Mutating a minibinder against a Methanosarcinales nucleotidyltransferase domain

The binder covers two neighbouring surfaces of its target, a polymerase beta nucleotidyltransferase domain-containing protein from Methanosarcinales. One is a patch of helices, loops and strands where nonpolar side chains lie beside acidic ones. The other is the tryptophan-rich C-terminal stretch, whose strands pair with those of the 91-residue binder.

Target: MKNMLKNMELIKQKEYCIPIEEYFEIVAKKVDVYAVLLFGSVARGNAKPFRSYESDIDIIVVINDIPLDLGKRMLYKIDVESGTQSRVQAIWMTPKELEEHIEAKSDYILEAFESGIILFDPEGFIQQKRSDLFIELKTKGVSRLKWGWSWNIKAGEVVEM

Starting binder: MKVKLSEDGKLILLSSNIMSEEDKKAFHKAFSNRKKGEAVLAYYEDEFFGPQYIFLSDDNRLIKFSADKEEAKKIYEELKKDPNFDKEPIK

Computed backbone of the complex, before any changes:
């Protein structure tokens, strides 16, 4: 089955598409990539000019079959990524690790799901998690701030964030 | 992350699936001495993404954000100075 990135037309600064495509081509030949989410300034369309080399390309790469020990994972990742451009800042996570960070409401995950571009998601994993997350946040009355996210809490109250 | 705000203004961590034991201790140290109406900022390091800040404002807004240390200090001072700072549109 041919692995193809989707939603690449949503990347407003088109020069950034090339290293993303090259990264995926190299990595997807070596590991079974489960999903890819682009986030950060490139996803928002406000990265520094491509040729200035000031902006990284931030992606979350979801992979099932990788070492759970993060030190061993780093060595494995370096080997698999051999030949890719250094501008791609890939964060490799298992589906379980991503679910844990969604449940913890990590600010980076909230940002990534709010403004990120789903580049690869054949099983609909990221799409469903994103949908469920924002329904949950709305139900809980979470407010979006300029630089973060806010929950209301009252004295005596228990809050599941 | 599950938390309780006590009647006397302390924030108690009931559970977390990503915080280390050191992070939990730092959380409790920061929030167990909080008095009603006091603004408190706590910090922990996420293994994948880096620093995470948890802020409980003087009016009990519980805020999560990410920033480097110097930017976090600026955000904290702005929140203390202008409780409506977060309501303006981003330019």
């Amino acid at each position: 089955m041919k692995n193809m990135l989707k939603n690449m037309e949503l990347i407003k600064q088109k020069e950034y598409c090339i290293p993303i495509e090259e990264y995926f081509e190299i990595v997807a030949k070596k590991v079974d990539v489960y999903a890819v989410l682009l986030f950060g300034s490139v996803a928002r369309g406000n990265a520094k000019p491509f040729r200035s080399y000031e902006s990284d390309i931030d992606i979350i790469v979801v992979i099932n079959d990788i070492p759970l020990d993060l030190g061993k994972r780093m060595l494995y990742k370096i080997d698999v990524e051999s030949g890719t451009q250094s501008r791609v800042q890939a964060i490799w996570m298992t589906p379980k690790e991503l679910e844990e960070h969604i449940e913890a409401k990590s600010d980076y995950i909230l940002e990534a799901f709010e403004s990120g571009i789903i580049l690869f998601d054949p099983e609909g994993f990221i799409q469903q998690k994103r949908s469920d997350l924002f329904i949950e946040l709305k139900t809980k009355g979470v407010s979006r701030l300029k630089w973060g996210w806010s929950w209301n809490i009252k004295a005596g109250e228990v809050v599941e964030m | 992350m599950k938390v309780k705000l006590s009647e006397d203004g302390k924030l108690i961590l009931l559970s977390s699936n990503i915080m280390s034991e050191e992070d939990k201790k730092a959380f409790h140290k920061a929030f167990s001495n909080r008095k009603k109406g006091e603004a408190v900022l706590a910090y922990y390091e996420d293994e994948f993404f880096g620093p995470q800040y948890i802020f409980l404002s003087d009016d009990n807004r519980l805020i999560k954000f990410s920033a480097d240390k110097e930017e976090a200090k600026k955000i904290y001072e702005e929140l203390k100075k202008d409780p409506n700072f977060d309501k303006e549109p981003i330019k």

Every structure here, and every gain, loss or tie, is computed rather than measured. Mutations are always in the binder, and each design is compared with the parent sequence, the best one so far.

How would D46H change the interaction with the target? Result: it is predicted to weaken it. Binder D46, on the third strand, hydrogen-bonds to target H101, whereas histidine finds no steady partner. Binder I18, F48 and F49 also lose some packing, so the small carboxylate probably helps seat this whole region.

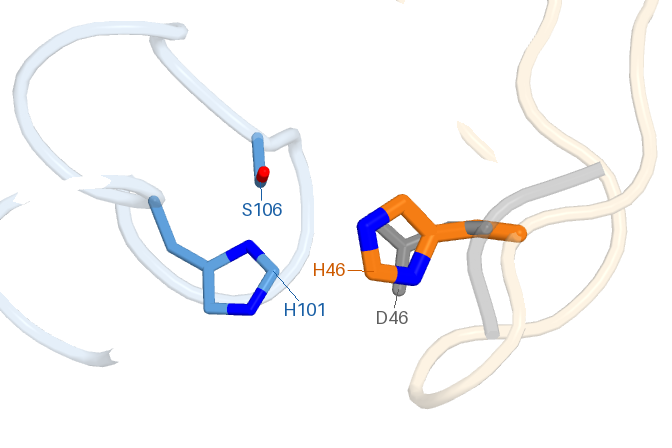
D46H beside target H101 and S106, with the old side chain gray, the new one orange and target residues blue. Throughout, dashed lines are the polar contacts of just the one model drawn; the text follows the consensus of the predictions, so the two can differ.

We need a binder at least as good as the parent sequence. Does F49E+F65Y+I75D clear that bar? Result: no, it is predicted to fall far short. Binder F49 normally nestles among target I60, I91, M93, H101, Y108 and I109, while I75 rests on target W147 and F65 grazes it. The variant cannot be placed reliably. Putting charges at two nonpolar contacts is a plausible cause, though no mutation is tested alone.

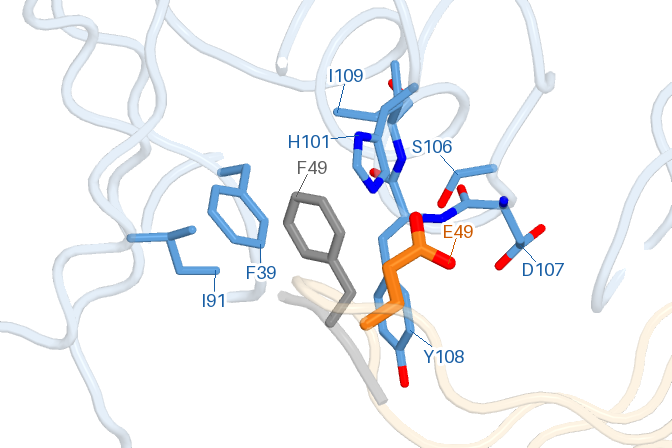
F49E, laid onto the earlier design's pose, near target F39, I91, H101, Y108 and I109.

Relative to the parent sequence, is S6T+N17P+K64S a tighter or a looser binder? Result: tighter, by prediction. In a binder loop, P17 trades asparagine's hydrogen bonds for packing on target E100, E103 and A104. On the fifth strand, S64 gives up lysine's bonds to the target A104 and K105 backbone but hydrogen-bonds to target W151. Position 6 stays peripheral. Proline may stiffen the loop, but the credit cannot be divided. This becomes the parent sequence.

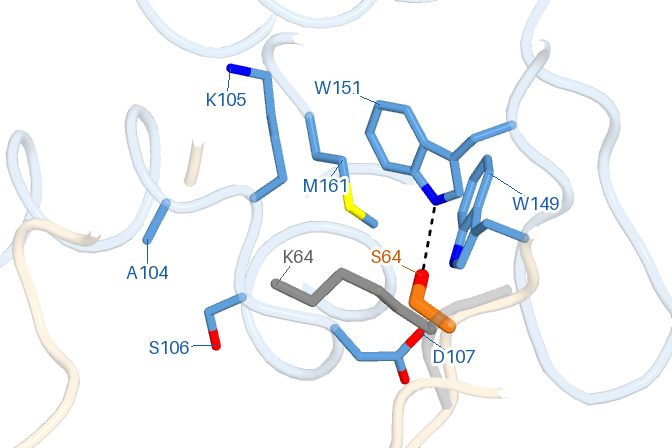
K64S with target A104, K105, W149, W151 and M161.

Is L5A+L62A+I75L a stronger or weaker binder than the parent sequence? Result: much weaker in the prediction. Binder L5 and L62, on the first and fifth strands, both touch target I153, and L62 also covers target W151 and M161. No trustworthy pose emerges. Alanines may leave this nonpolar cluster underfilled, although the change at 75, facing target W147, could contribute.

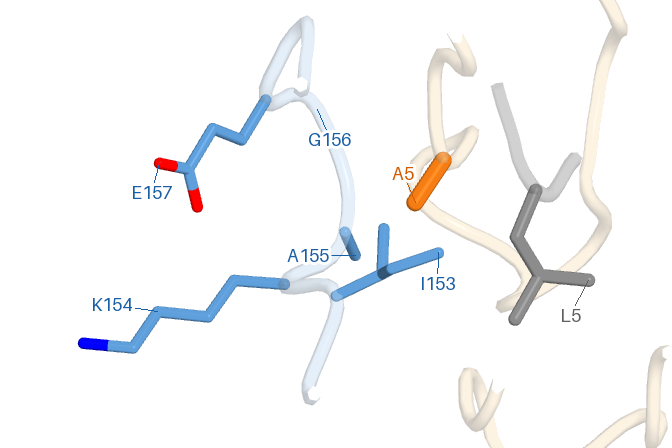
L5A beside the target stretch from I153 to E157.

Would L5A+I54V+F65L hurt how this binder sticks? Result: yes, it is predicted to hurt badly. Binder A5 keeps its backbone bonds to target G156 and E157 but loses the packing on I153, K154 and A155. V54 loses a faint contact with target M161, and L65 still meets target W147. Suspicion falls on L5A again: strand pairing may need side-chain support.

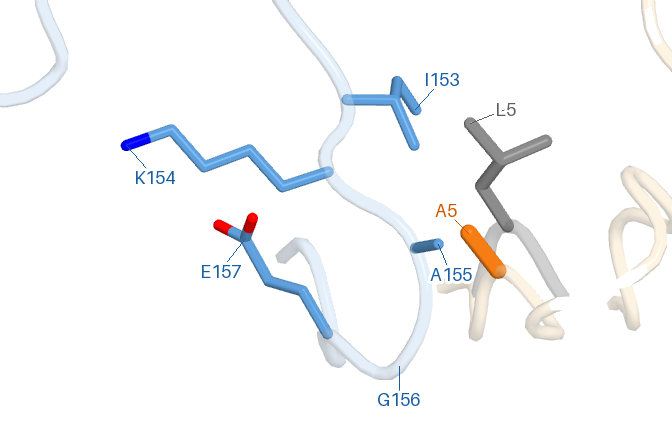
L5A with target I153, K154, A155, G156 and E157.

What would L5I+L62E+L79H do to the interaction? Result: a large loss of affinity is predicted. Binder I5 packs only on target I153. E62 leaves the target's W151, I153 and M161 to hydrogen-bond with S150, and H79, in the second helix, loses target W147. A charge seems ill suited to leucine's greasy site at 62, but all three mutations shed packing.

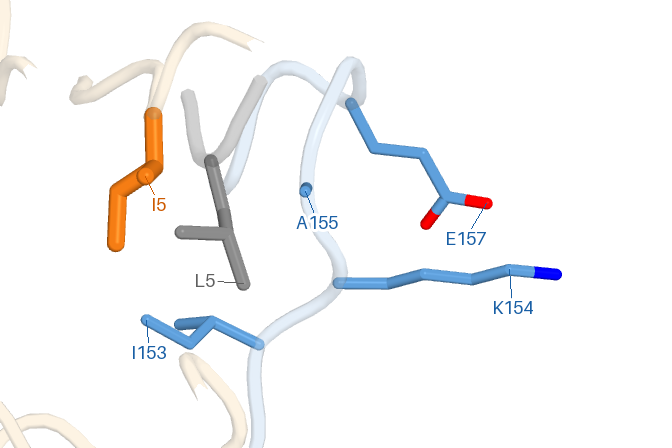
L5I near target I153, K154, A155 and E157.

Does E47P at least match the parent sequence? Result: yes, it is expected to match it. Binder E47, in a loop, leans on target L70, while proline only brushes target H101. The L70 contact appears dispensable, and the parent sequence stays.

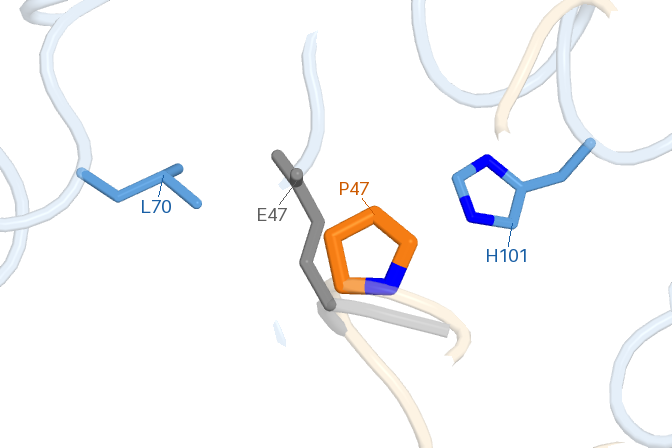
E47P with target L70 and H101.

Does E7N+I63A+I90K bind more tightly or more loosely than the parent sequence? Result: neither, as predicted affinity is about equal. Binder A63 loses isoleucine's packing on target L145, W147 and S150, N7 loosens its touch on target A155, and K90 has no steady partner. Binder F85 shifts from target W147 to L145, perhaps compensating.

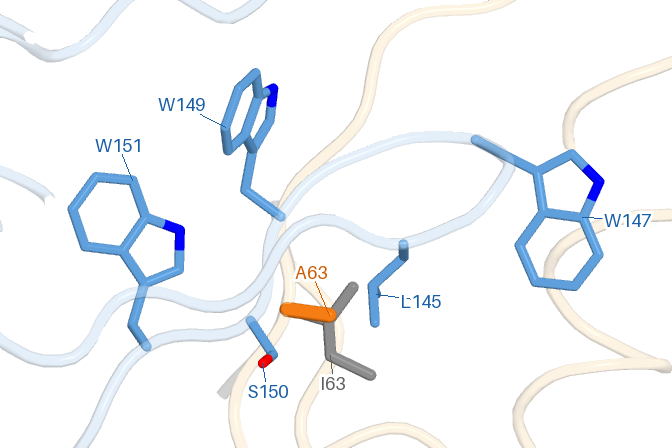
I63A among target L145, W147, W149, S150 and W151.

Is F49R stronger or weaker than the parent sequence? Result: its predicted binding is far weaker. The binder's arginine forms a salt bridge with target D58 and packs on F39, I91 and Y108, but abandons I60, M93, H101 and I109. This single mutation suggests that an ion pair cannot repay the loss of an aromatic ring in a largely nonpolar pocket.

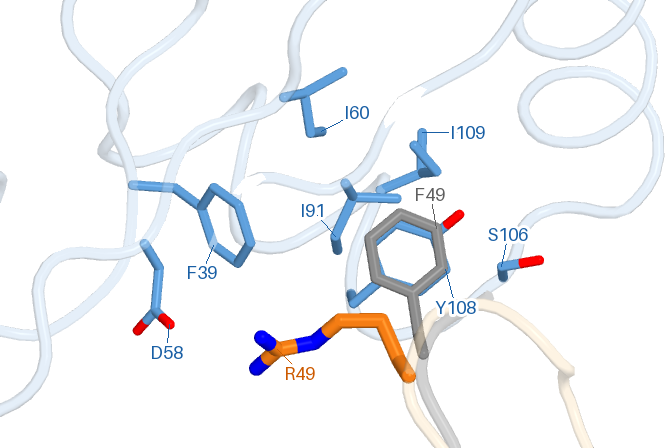
F49R among target F39, D58, I60, I91, Y108 and I109.

Would M1W+L14G+L62Y harm binding? Result: no, the prediction shows no real effect. Binder Y62 keeps leucine's contacts with target W151, I153 and M161, so a large ring evidently fits. W1 adds contacts with target A104 and E160, while G14 loses target V158. Gains and losses may cancel.

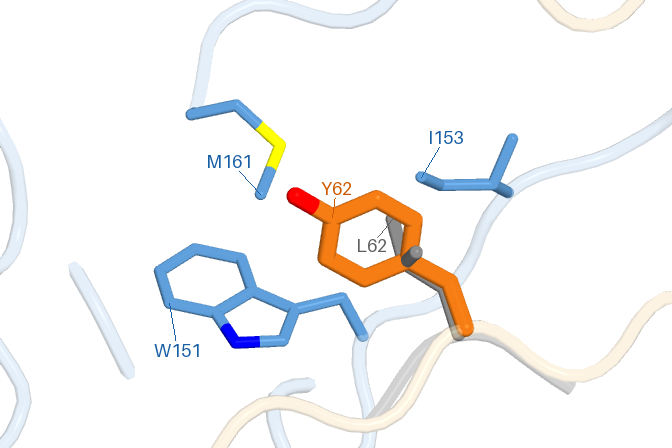
L62Y against target W151, I153 and M161.

How would L11E+E47D+P51A affect the interaction? Result: it is expected to weaken it. Binder D47 still touches target L70, and A51 keeps the backbone bond to target Y108. E11 loses a slight contact with target I153, and nearby binder L5, E7 and L14 each lose a contact. The new charge may unsettle these strands, but the direct contacts explain little.

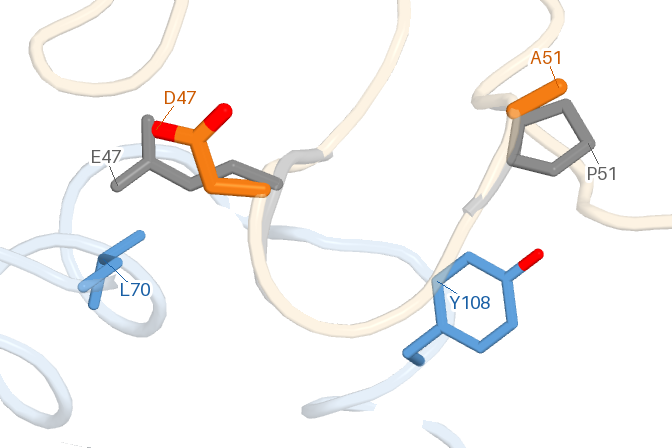
E47D and P51A with target L70 and Y108.

Is L11F+S64F+F85V at least as good as the parent sequence? Result: yes, it is predicted to tie. Binder F64 replaces serine's hydrogen bond with packing on target K105, W151 and M161, so this position need not be small. V85 stays on target W147 and gains a backbone bond to K146, while F11 makes no lasting contact.

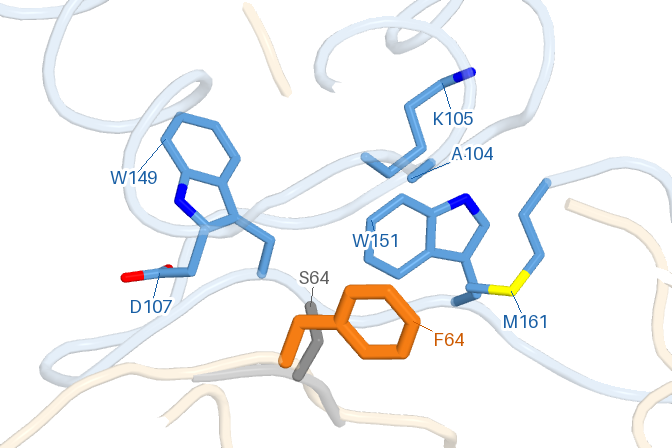
S64F near target K105, W149, W151 and M161.

Next to the parent sequence, is S16N tighter or looser? Result: it is modelled as tighter. Binder S16, in a loop, has no steady partner, and asparagine only grazes target A104. Binder M1 gains packing on A104, but does so in tied and weaker designs too, so the contacts leave the gain unexplained. S16N joins the parent sequence.

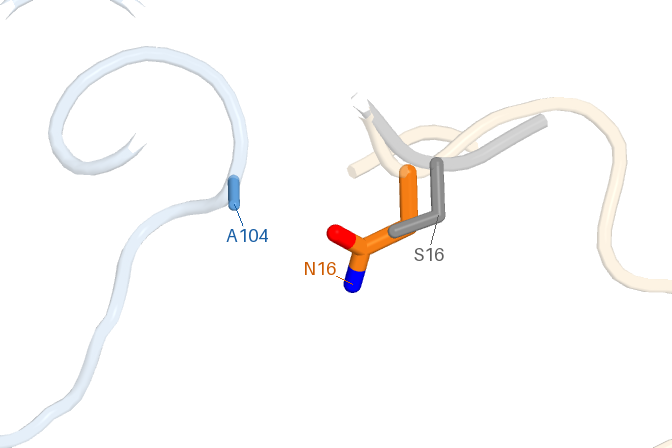
S16N beside target A104.

Does Y44F+R61Q+I90V bind more strongly or more weakly than this parent sequence? Result: neither, it is predicted to be on par. Binder F44 loses a glancing contact with target A104, Q61 gains one with target S150, and position 90 stays clear. Such marginal sites probably contribute little.

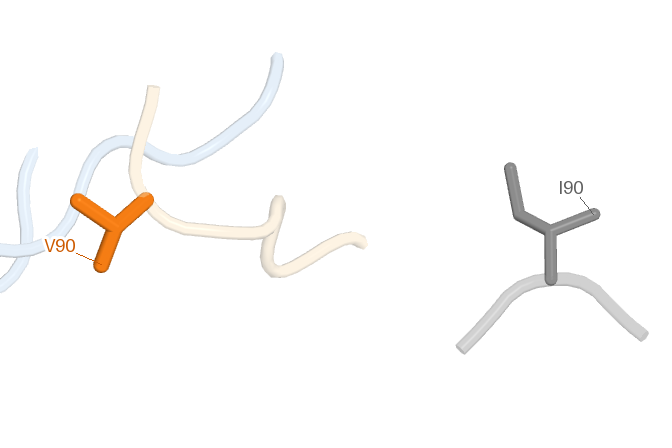
I90V, with the old binder laid onto the new pose and no target residue close enough to draw.

Would I90V alone hurt? Result: no, predicted binding is essentially unchanged. Neither side chain in this binder loop holds on to the target, which fits the tie.

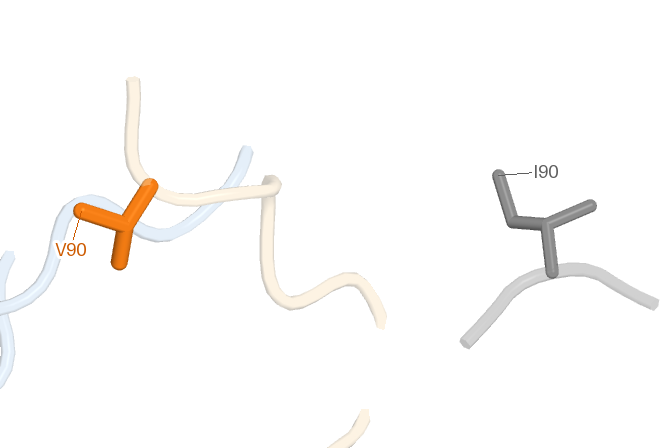
I90V, shown with the old binder placed on the new pose and no target residue within drawing range.

How would K4R+I18Y+S64G alter the interaction? Result: it is predicted to weaken it greatly. Binder R4 keeps target V158 and adds G156. Y18 hydrogen-bonds to target E100 but loses A104, and G64 loses the bond to target W151. Glycine may loosen the strand, or tyrosine may fit poorly against the target helix, and this design cannot tell us which.

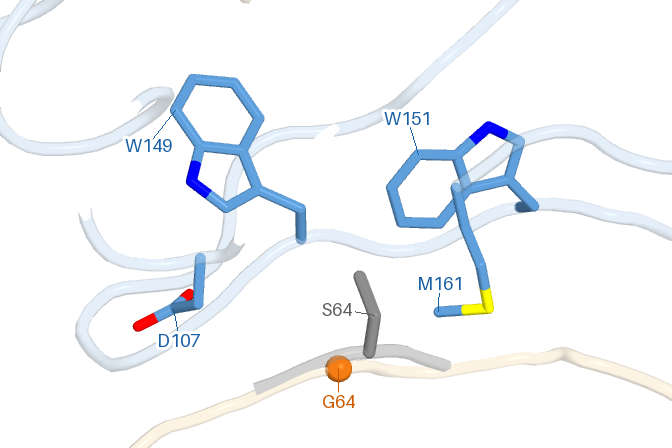
S64G with target D107, W149, W151 and M161.

Does Q52S meet the standard of the parent sequence? Result: yes, it is computed to be about level. On the binder's fourth strand, serine loses glutamine's hydrogen bonds to target S106 and D107 and only skims Y108. Target D107 swaps binder S66 for S64 and F65, suggesting an adaptable polar network.

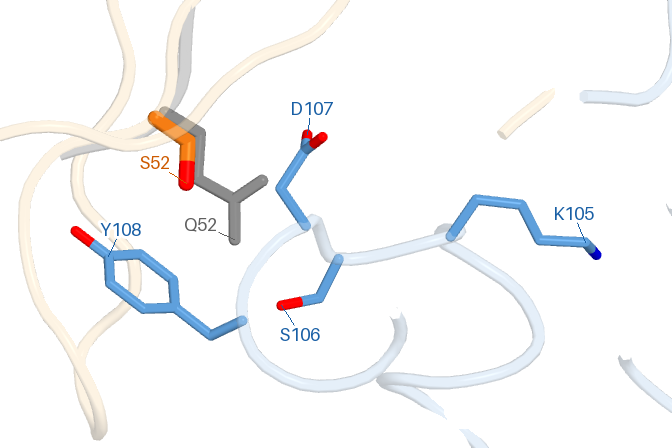
Q52S near target K105, S106, D107 and Y108.

The best design overall carries S6T+S16N+N17P+K64S. It has a confidently modelled interface and is predicted to bind better than the starting binder.

Final binder: MKVKLTEDGKLILLSNPIMSEEDKKAFHKAFSNRKKGEAVLAYYEDEFFGPQYIFLSDDNRLISFSADKEEAKKIYEELKKDPNFDKEPIK

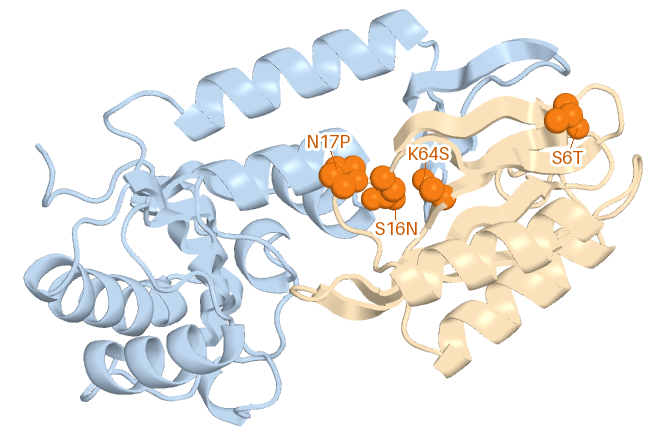
The final complex, with the target pale blue, the binder pale orange and side chains that differ from the start as orange spheres.

What does this target want? The predictions favor phenylalanine at binder 49, filling the pocket around target I60, I91, M93 and Y108, and aspartate at binder 46, bonding to target H101. Along the target's C-terminal strands they favor backbone pairing backed by bulky side chains, with leucine at binder 5 and leucine or tyrosine at 62, although that evidence comes from combined mutations. Facing the target helix around A104, they favor asparagine at 16 and, less certainly, proline at 17. Serine or phenylalanine suits 64, beside target W151.

Binder positions 47, 52, 63 and 90 appear more forgiving. The predictions argue against charge at 49 and histidine at 46 and, more tentatively, against shortening or reshaping L5, alanine or glutamate at 62, polar residues at 75 and 79 facing target W147, and tyrosine at 18 combined with glycine at 64.